Researcher: The target is tRNA-specific adenosine deaminase from Planctomycetaceae: MDFIQRTIDLAMQNVEEGGRPFACLITKENEIIAEAGNQVAQTHDPTAHAEMVAIRAASQKLGTEHFIGCNFYILAHPCPMCLAAMYYCSPEKVVFITTRDDYSKFYVDDRRYFTLQSFYDEIGKPWQERSMPMVYEGRAAGIEVYKRWQEINKPHQ

The starting binder is a nanobody, numbered sequentially along its chain: QVQLQESGGGLVQPGGSLRLSCAASGFTFSIIAMGWFRQAPGKEREFVAASFVASGITNYADSVKGRFTISTDNAKNTVYLQMNSLNSGDTAVYYCAAIDGVFVSVKKPEYYDYWGQGTQVTVSS

A model of the two together, with the target as the first chain:
Amino acid sequence: MDFIQRTIDLAMQNVEEGGRPFACLITKENEIIAEAGNQVAQTHDPTAHAEMVAIRAASQKLGTEHFIGCNFYILAHPCPMCLAAMYYCSPEKVVFITTRDDYSKFYVDDRRYFTLQSFYDEIGKPWQERSMPMVYEGRAAGIEVYKRWQEINKPHQ
Amino acid sequence: QVQLQESGGGLVQPGGSLRLSCAASGFTFSIIAMGWFRQAPGKEREFVAASFVASGITNYADSVKGRFTISTDNAKNTVYLQMNSLNSGDTAVYYCAAIDGVFVSVKKPEYYDYWGQGTQVTVSS
């Protein structure tokens, strides 16, 4: 099966159905276990990128958060959100078909706090320097949550 | 669990119109799309129209574009199919269907989670 061509076809199908021009396949043992287009336009969910939707479907099918033996096929080099999400999956590899330069000629998703060109740099800043305001408001009660989790999950002896 | 109930089918002359309704009940808050499929005797179930609940984006089969209109009444959890300029090729059992949670495509029946029992539309001269 040509997973690269399948990914392209899925993205085209998604465009024809009113979605944004992106898709993702997740495969294991040469079988497709999950596939999705970008569904942000269809659902108004700003996190419904193709990778995110495919990850959620794959985790349910696999019954695990660990995507051992899995490969990702994606139309475009991922945004920081999707890249980070794939790191949590620990896949064997991520195959991407177009570069950020390729799709920047046709698609703009710049937001209040980032552009395509600035997004990776923005994420890497210390939190005090980000253009999206972040405020630390410490409270000792917050730490008790971690202690309680540890108590419940700590093996004895 | 979601239940879908179609109504509005019947016998109509060529060039006539019908309006189908599909009421959804039960646990409907995660429904992301609703659609209509049809099946003529001896043929495969085919896509007719679909609408995404949140955005209102619609999709139509080429054979019905310009003649059929899908619409929704979200307050009543109801989807409608207005069918105009009917011809003999539109004779079929029409099924309402819904996608729950995650989808791949609205145009293929294998991606729909819930189905109604169907309503017969017959176009006869």
């Amino acid at each position: 099966m040509d997973f690269i061509q399948r990914t392209i076809d899925l993205a085209m199908q998604n465009v024809e159905e009113g979605g944004r021009p992106f898709a993702c396949l997740i495969t294991k043992e040469n079988e497709i276990i999950a596939e999705a287009g970008n569904q942000v336009a269809q659902t108004h969910d700003p996190t419904a990128h193709a990778e995110m939707v495919a990850i959620r479907a794959a985790s349910q099918k696999l019954g695990t958060e660990h995507f051992i033996g899995c490969n990702f096929y994606i139309l475009a080099h991922p945004c920081p959100m999707c890249l980070a999400a794939m790191y949590y999956c620990s896949p064997e590899k991520v195959v991407f078909i177009t570069t950020r330069d390729d799709y920047s000629k046709f698609y703009v998703d710049d937001r209040r706090y980032f552009t395509l060109q600035s997004f990776y740099d923005e994420i890497g800043k210390p939190w005090q320097e980000r253009s999206m305001p972040m405020v630390y408001e410490g409270r000792a009660a917050g730490i008790e949550v971690y202690k309680r989790w540890q108590e419940i999950n700590k093996p004895h002896q | 669990q979601v239940q879908l109930q179609e109504s509005g089918g019947g016998l109509v002359q060529p060039g006539g119109s019908l309006r189908l309704s599909c009421a959804a009940s039960g646990f409907t808050f995660s429904i992301i799309a609703m659609g209509w499929f049809r099946q003529a005797p001896g043929k495969e179930r085919e896509f007719v129209a679909a609408s995404f609940v949140a955005s209102g984006i619609t999709n139509y089969a080429d054979s019905v574009k310009g003649r059929f209109t899908i619409s929704t009444d979200n307050a009543k959890n109801t989807v409608y199919l207005q069918m105009n300029s009917l011809n003999s090729g539109d004779t079929a059992v029409y099924y309402c269907a819904a996608i729950d949670g995650v989808f791949v495509s609205v145009k293929k029946p294998e991606y729909y989670d819930y189905w109604g029992q169907g309503t017969q539309v017959t176009v006869s001269s």

Modeller: All structures and outcomes here come from comparing computed predictions, not from measurements.

Researcher: In the first round, what would you expect Phe52Leu/Asn59Asp/Ser105Thr in the binder to do to binding?

Modeller: Probably weaken it greatly, so the starting design stays. There, binder Phe52 rests against target Gln42, while binder Asn59 and Ser105 hydrogen-bond to target Glu17, the former through the glutamate's backbone. The variant cannot be placed reliably, so its contacts are unknown. Aspartate beside a glutamate may be repelled, but the three effects cannot be separated.

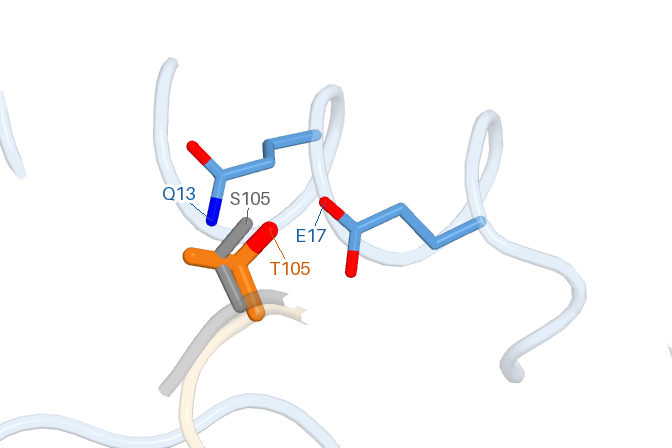
Ser105Thr, overlaid on the earlier pose near target Gln13 and Glu17, with the old side chain gray, the new one orange and target residues blue. These views use one predicted model apiece and draw its polar contacts as dashes; the discussion ignores those that don't recur across predictions.

Researcher: Weaker or stronger: the binder with Ala54Ser/Phe103Ile/Ser105Arg?

Modeller: Much weaker, by prediction, and it is dropped. Originally, binder Ala54 touches target Thr43, and binder Phe103 lies against target Gln39 and Gln42. Losing that ring could hurt, as could fitting a long arginine where a small serine bonds to target Glu17. Without a dependable pose for the variant, both remain guesses.

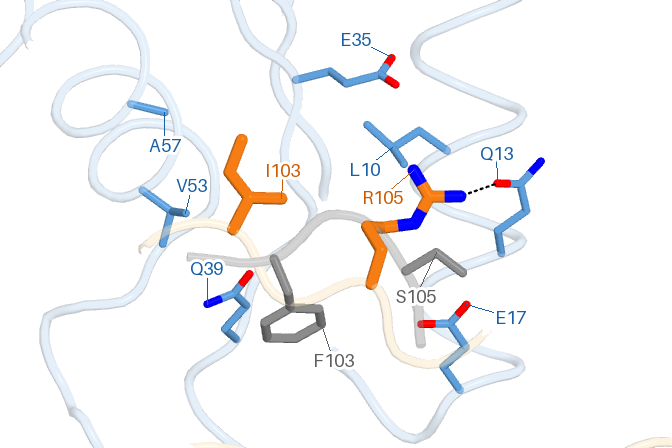
Phe103Ile and Ser105Arg, with target residues including Gln13, Glu17, Glu35 and Gln39.

Researcher: Is Phe103Trp tolerated without loss of affinity?

Modeller: Yes, and predicted affinity even improves. This CDR3 residue keeps its backbone hydrogen bond and packing with target Gln39, and now leans on target Thr43 instead of Gln42. Binder Val106 stops packing against target Glu17. The broader ring plausibly covers the glutamine and threonine better, since even polar side chains offer carbon surface. This becomes the best design so far.

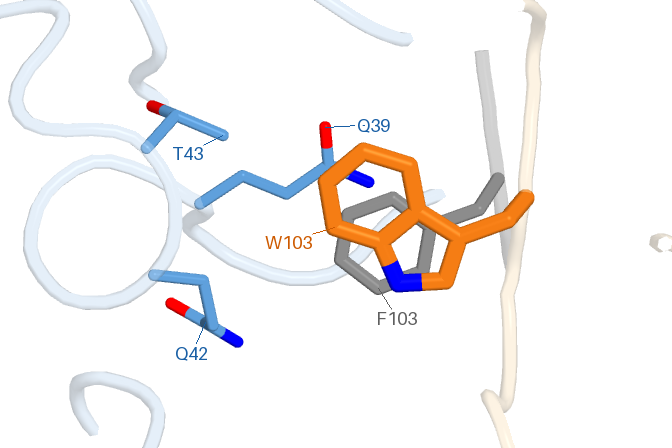
Phe103Trp beside target Gln39, Gln42 and Thr43.

Researcher: With Trp103 carried forward, what would you expect from Val104Glu?

Modeller: Probably much weaker binding, so valine stays. Binder Val104 sits against target Glu35 and makes a backbone hydrogen bond to target Gln13. Glutamate retains both contacts and also reaches target Leu10, but brings its negative charge close to that of Glu35. Repulsion is the likely cost, and extra contact apparently does not repay it.

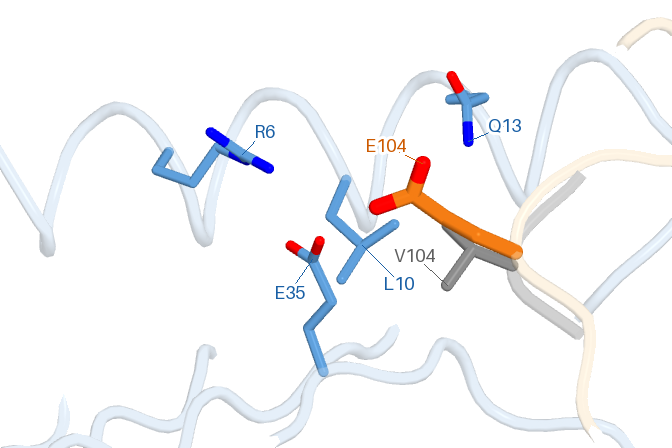
Val104Glu among target Arg6, Leu10, Gln13 and Glu35.

Researcher: Weaker or stronger with Ala54Ile/Trp103Val/Val106Leu?

Modeller: Far weaker in the prediction, so none is kept. In the best design so far, binder Ala54 and Trp103 both meet target Thr43, and the backbone of binder Val106 bonds to target Glu17. No trustworthy arrangement emerges for the variant. Valine cannot cover the area tryptophan does, though the other replacements may also contribute.

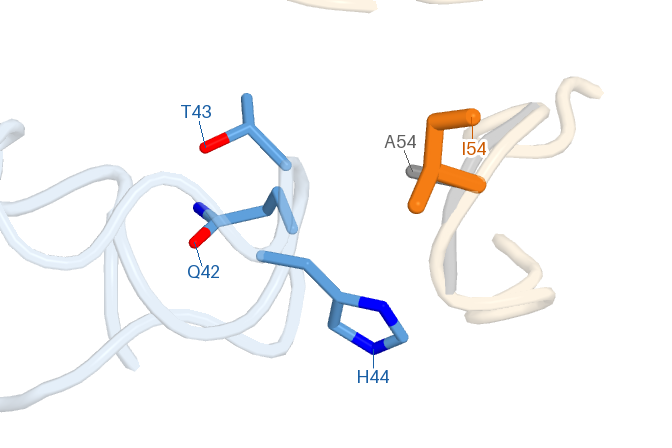
Ala54Ile, overlaid on the earlier pose near target Gln42, Thr43 and His44.

Researcher: Does the binder tolerate Glu110Lys?

Modeller: Yes, with modelled affinity about unchanged. Neither side chain at this CDR3 position makes lasting contact with the target, which probably explains why even a charge reversal matters so little. With no clear gain, Glu110 stays.

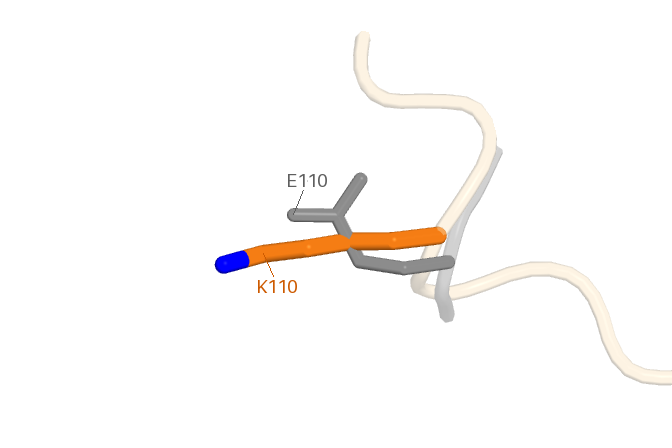
Glu110Lys, with no target residue near enough to draw.

Researcher: What should Ala54Asn/Asn59His/Trp103Tyr do to binding, if anything?

Modeller: It is expected to weaken it sharply, and is set aside. The replacements alter both binder residues lying against target Thr43, along with the asparagine that bonds to the backbone of target Glu17. Tyrosine is smaller than tryptophan, and histidine places its donors differently from asparagine, but the pose is too uncertain to show what matters.

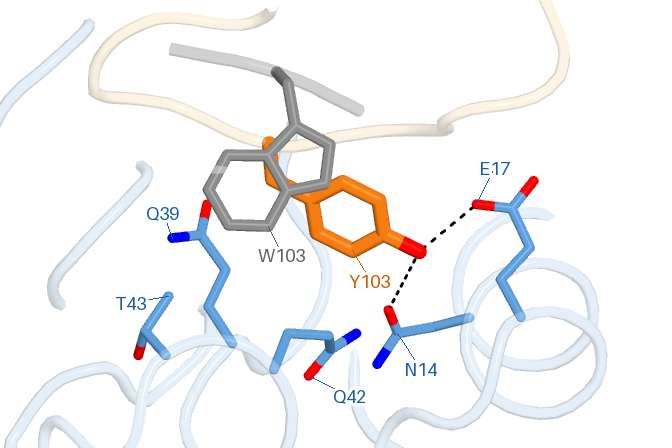
Trp103Tyr with target Asn14, Glu17, Gln39, Gln42 and Thr43.

Researcher: Is the binder weaker or stronger with Ala54Leu/Ser55Gly/Trp103Phe?

Modeller: Predicted to be much weaker, so the best design so far stands. Binder Ser55, in CDR2, hydrogen-bonds to the backbone of target Gln42 and nestles against Gln42 and His44. Glycine removes its hydroxyl and may loosen the loop, while Phe103 undoes the earlier gain. The variant has no reliable placement, and the share of Leu54 is unknown.

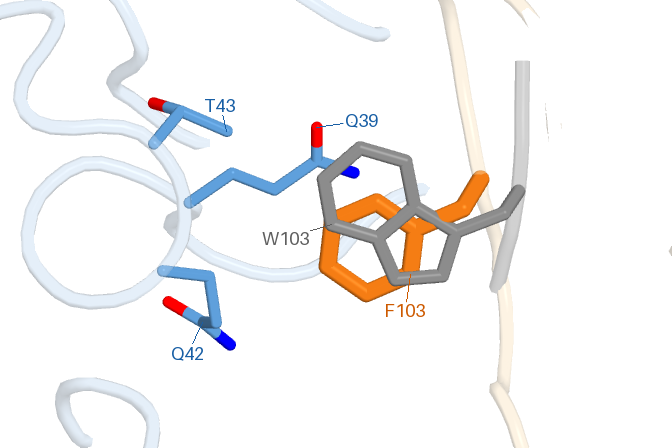
Trp103Phe beside target Gln39, Gln42 and Thr43.

Researcher: Is Phe52Leu on its own tolerated without loss of affinity?

Modeller: No, much of the predicted affinity is lost, and Phe52 stays. Leucine at this CDR2 position still touches target Gln42, and binder Trp103 now does too, so the contacts alone do not explain the drop. Perhaps a flat ring fits against the glutamine's planar amide better than a branched side chain can.

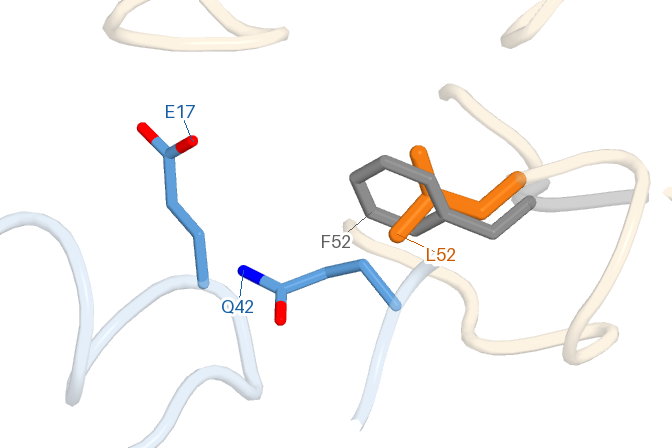
Phe52Leu near target Glu17 and Gln42.

Researcher: What would you expect Lys108Arg to do to the strength of binding?

Modeller: Probably nothing. The positive charge is conserved, and neither residue at this CDR3 position engages the target steadily. The replacement is not adopted in this round.

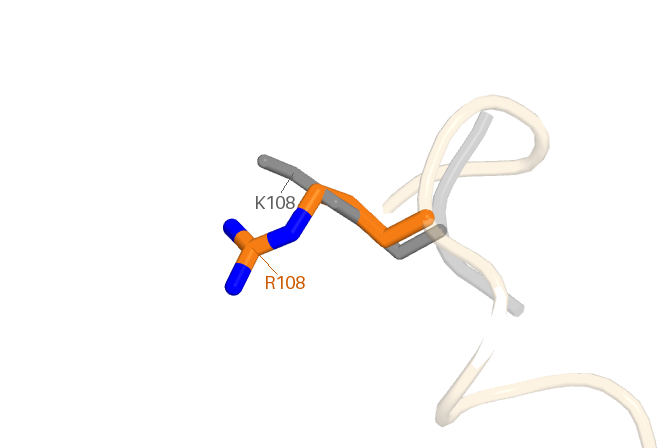
Lys108Arg, with no target residue within drawing range.

Researcher: Weaker or stronger: the binder with Phe29Ser/Ala54Val/Lys108Arg?

Modeller: Stronger, as computed, and all three are carried forward in the best design so far. Where binder Ala54 meets only target Thr43, valine also reaches His44, and binder Trp103 adds contact with target Gln42. Binder positions 29, in CDR1, and 108 have no stable contact before or after. A snugger fit from valine is a reasonable inference, especially as Lys108Arg alone changes little, but an indirect effect of Phe29Ser cannot be excluded.

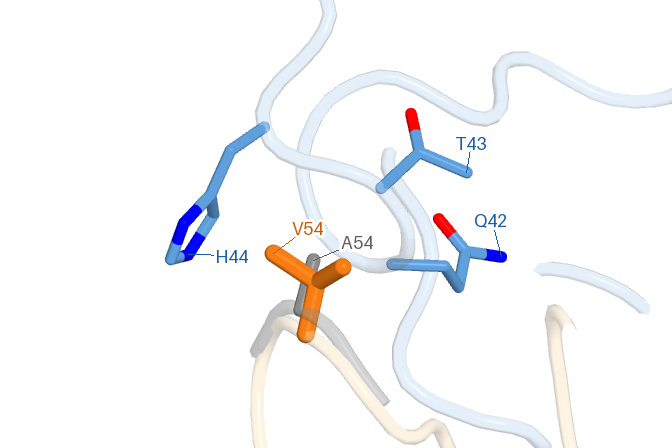
Ala54Val beside target Gln42, Thr43 and His44.

Researcher: Does that design tolerate Phe52Gly?

Modeller: No, computed affinity falls steeply, so the ring is retained. Glycine loses the contact with target Gln42, and CDR3 contacts shift as well. Binder Val102 trades target Ala57 for target Val53, binder Trp103 leaves target Thr43 and hydrogen-bonds to Glu17, and the backbone of binder Gly101 bonds to target Gln39. These new bonds do not compensate, and the shift suggests that Phe52 also helps position the neighbouring loop.

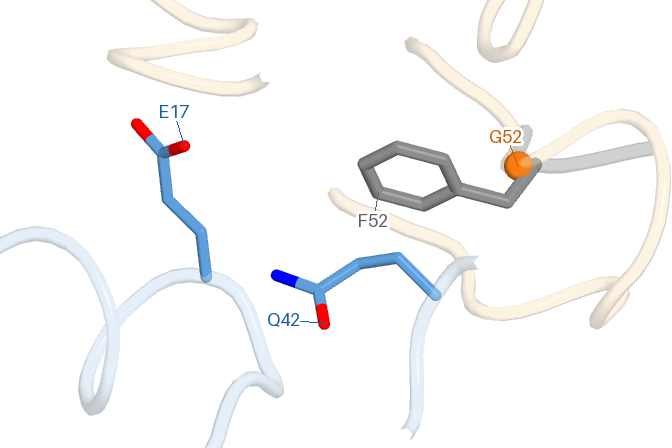
Phe52Gly near target Glu17 and Gln42.

Researcher: How would you expect Asn59Met to affect binding?

Modeller: It probably weakens it a great deal, so Asn59 stays. Methionine still lies against target Glu17, but its side chain cannot donate the hydrogen bond that asparagine makes to that residue's backbone. Binder Lys107 also loses contact with Glu17. This spot seems to need a well-placed polar group more than extra hydrophobic surface.

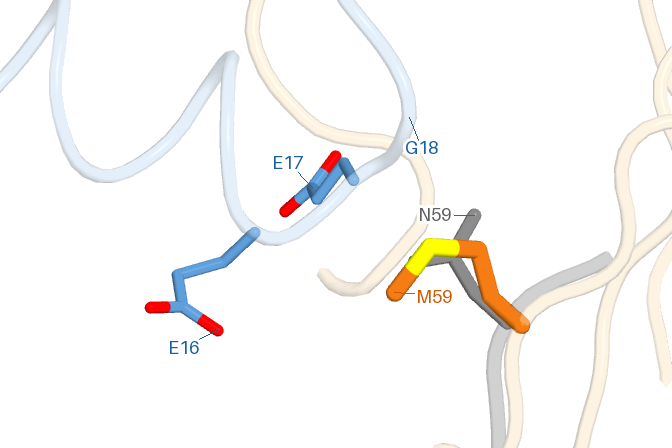
Asn59Met alongside target Glu16, Glu17 and Gly18.

Researcher: Weaker or stronger with Phe52Tyr/Val54Tyr/Val104Leu?

Modeller: Much weaker, the prediction says, and the set is discarded. Binder Tyr52 still meets target Gln42. Binder Leu104, like the valine in the best design so far, rests on target Leu10 and Glu35 and keeps the backbone bond to Gln13. The visible loss is at binder Tyr54, which only grazes target Thr43 and His44, though this round cannot assign the drop to one replacement.

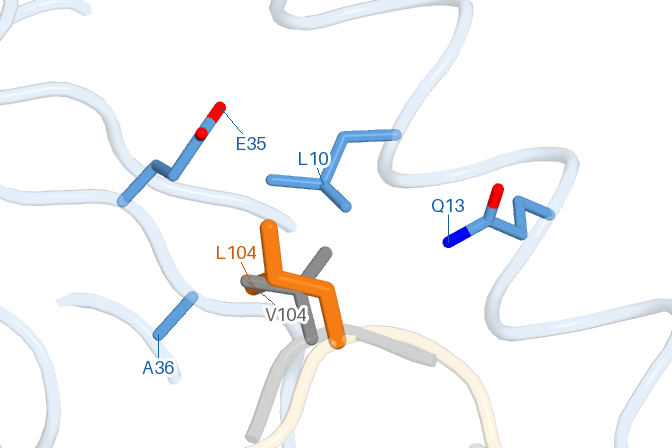
Val104Leu among target Leu10, Gln13, Glu35 and Ala36.

Researcher: Is Val54Tyr alone tolerated?

Modeller: No, predicted affinity is lost, though less than with the triple replacement, and valine stays. Tyrosine merely brushes target Gln42, Thr43 and His44, whereas valine sits firmly on the latter two. Binder Val102 also loses target Ala57. The ring may be too large to settle here, and the milder drop suggests that Tyr52, Leu104 or both add harm in the previous round.

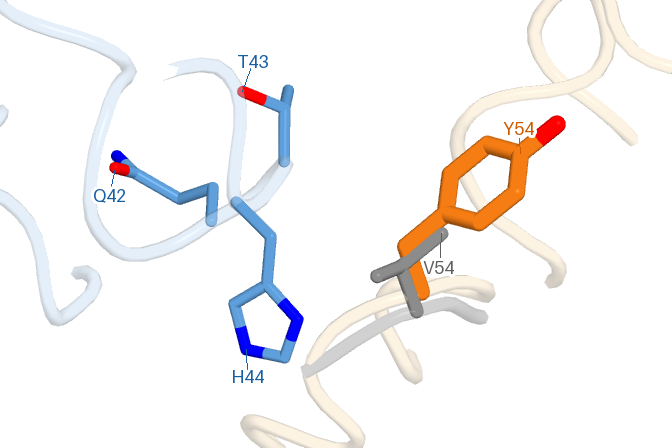
Val54Tyr beside target Gln42, Thr43 and His44.

Researcher: What would you expect Phe52Leu to do now that the binder carries Val54?

Modeller: Probably weaken binding severely again, so it is not kept. Both side chains contact target Gln42, leaving the loss unexplained by contacts. Seeing it in both backgrounds supports the idea that the ring's shape matters.

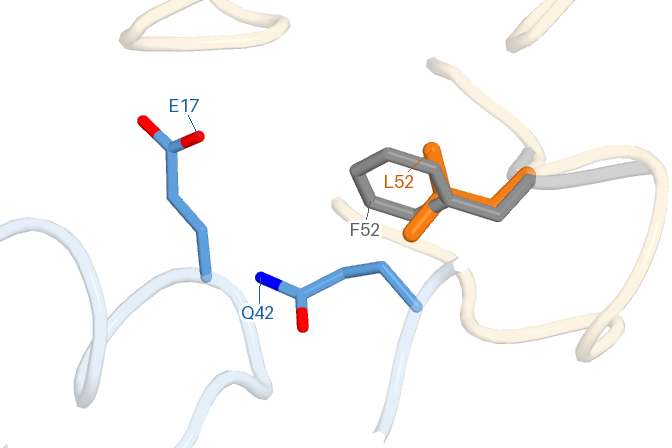
Phe52Leu with target Glu17 and Gln42.

Researcher: Which design is best overall?

Modeller: The one carrying Phe29Ser/Ala54Val/Phe103Trp/Lys108Arg. It is predicted to bind far better than the start, with moderate confidence in its interface. Its sequence is: QVQLQESGGGLVQPGGSLRLSCAASGFTSSIIAMGWFRQAPGKEREFVAASFVVSGITNYADSVKGRFTISTDNAKNTVYLQMNSLNSGDTAVYYCAAIDGVWVSVKRPEYYDYWGQGTQVTVSS

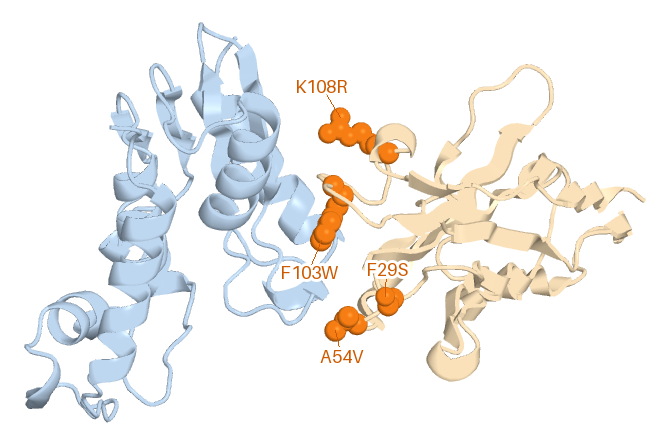
The final complex, with the target pale blue, the binder pale orange and side chains that differ from the start as orange spheres.

Researcher: What does this target want from a binder?

Modeller: The predictions favor close packing by CDR2 and CDR3 along the target stretch from Gln39 to His44. On the binder, that means phenylalanine at 52, tryptophan at 103 and a compact side chain at 54, where valine does well as part of a combined replacement. Binder Ser55 adds a hydrogen bond there. Binder Ile57 rests on target Gly18 and Ala41, and binder Val102 on target Ala57, though neither is varied.

They also favor hydrogen bonds around target Glu17, from binder Asn59, Ser105 and the backbone of Val106, with Lys107 packed alongside. Of those, only Asn59 is tested alone. At binder position 104, an uncharged valine suits the surface formed by target Leu10 and Glu35.

On the binder, the predictions argue against a negative charge at 104, leucine or glycine at 52, bulky tyrosine at 54 and methionine at 59. Replacements at 108 and 110, which lack steady contact, make little difference, while every round that changes three contacting residues at once fares far worse.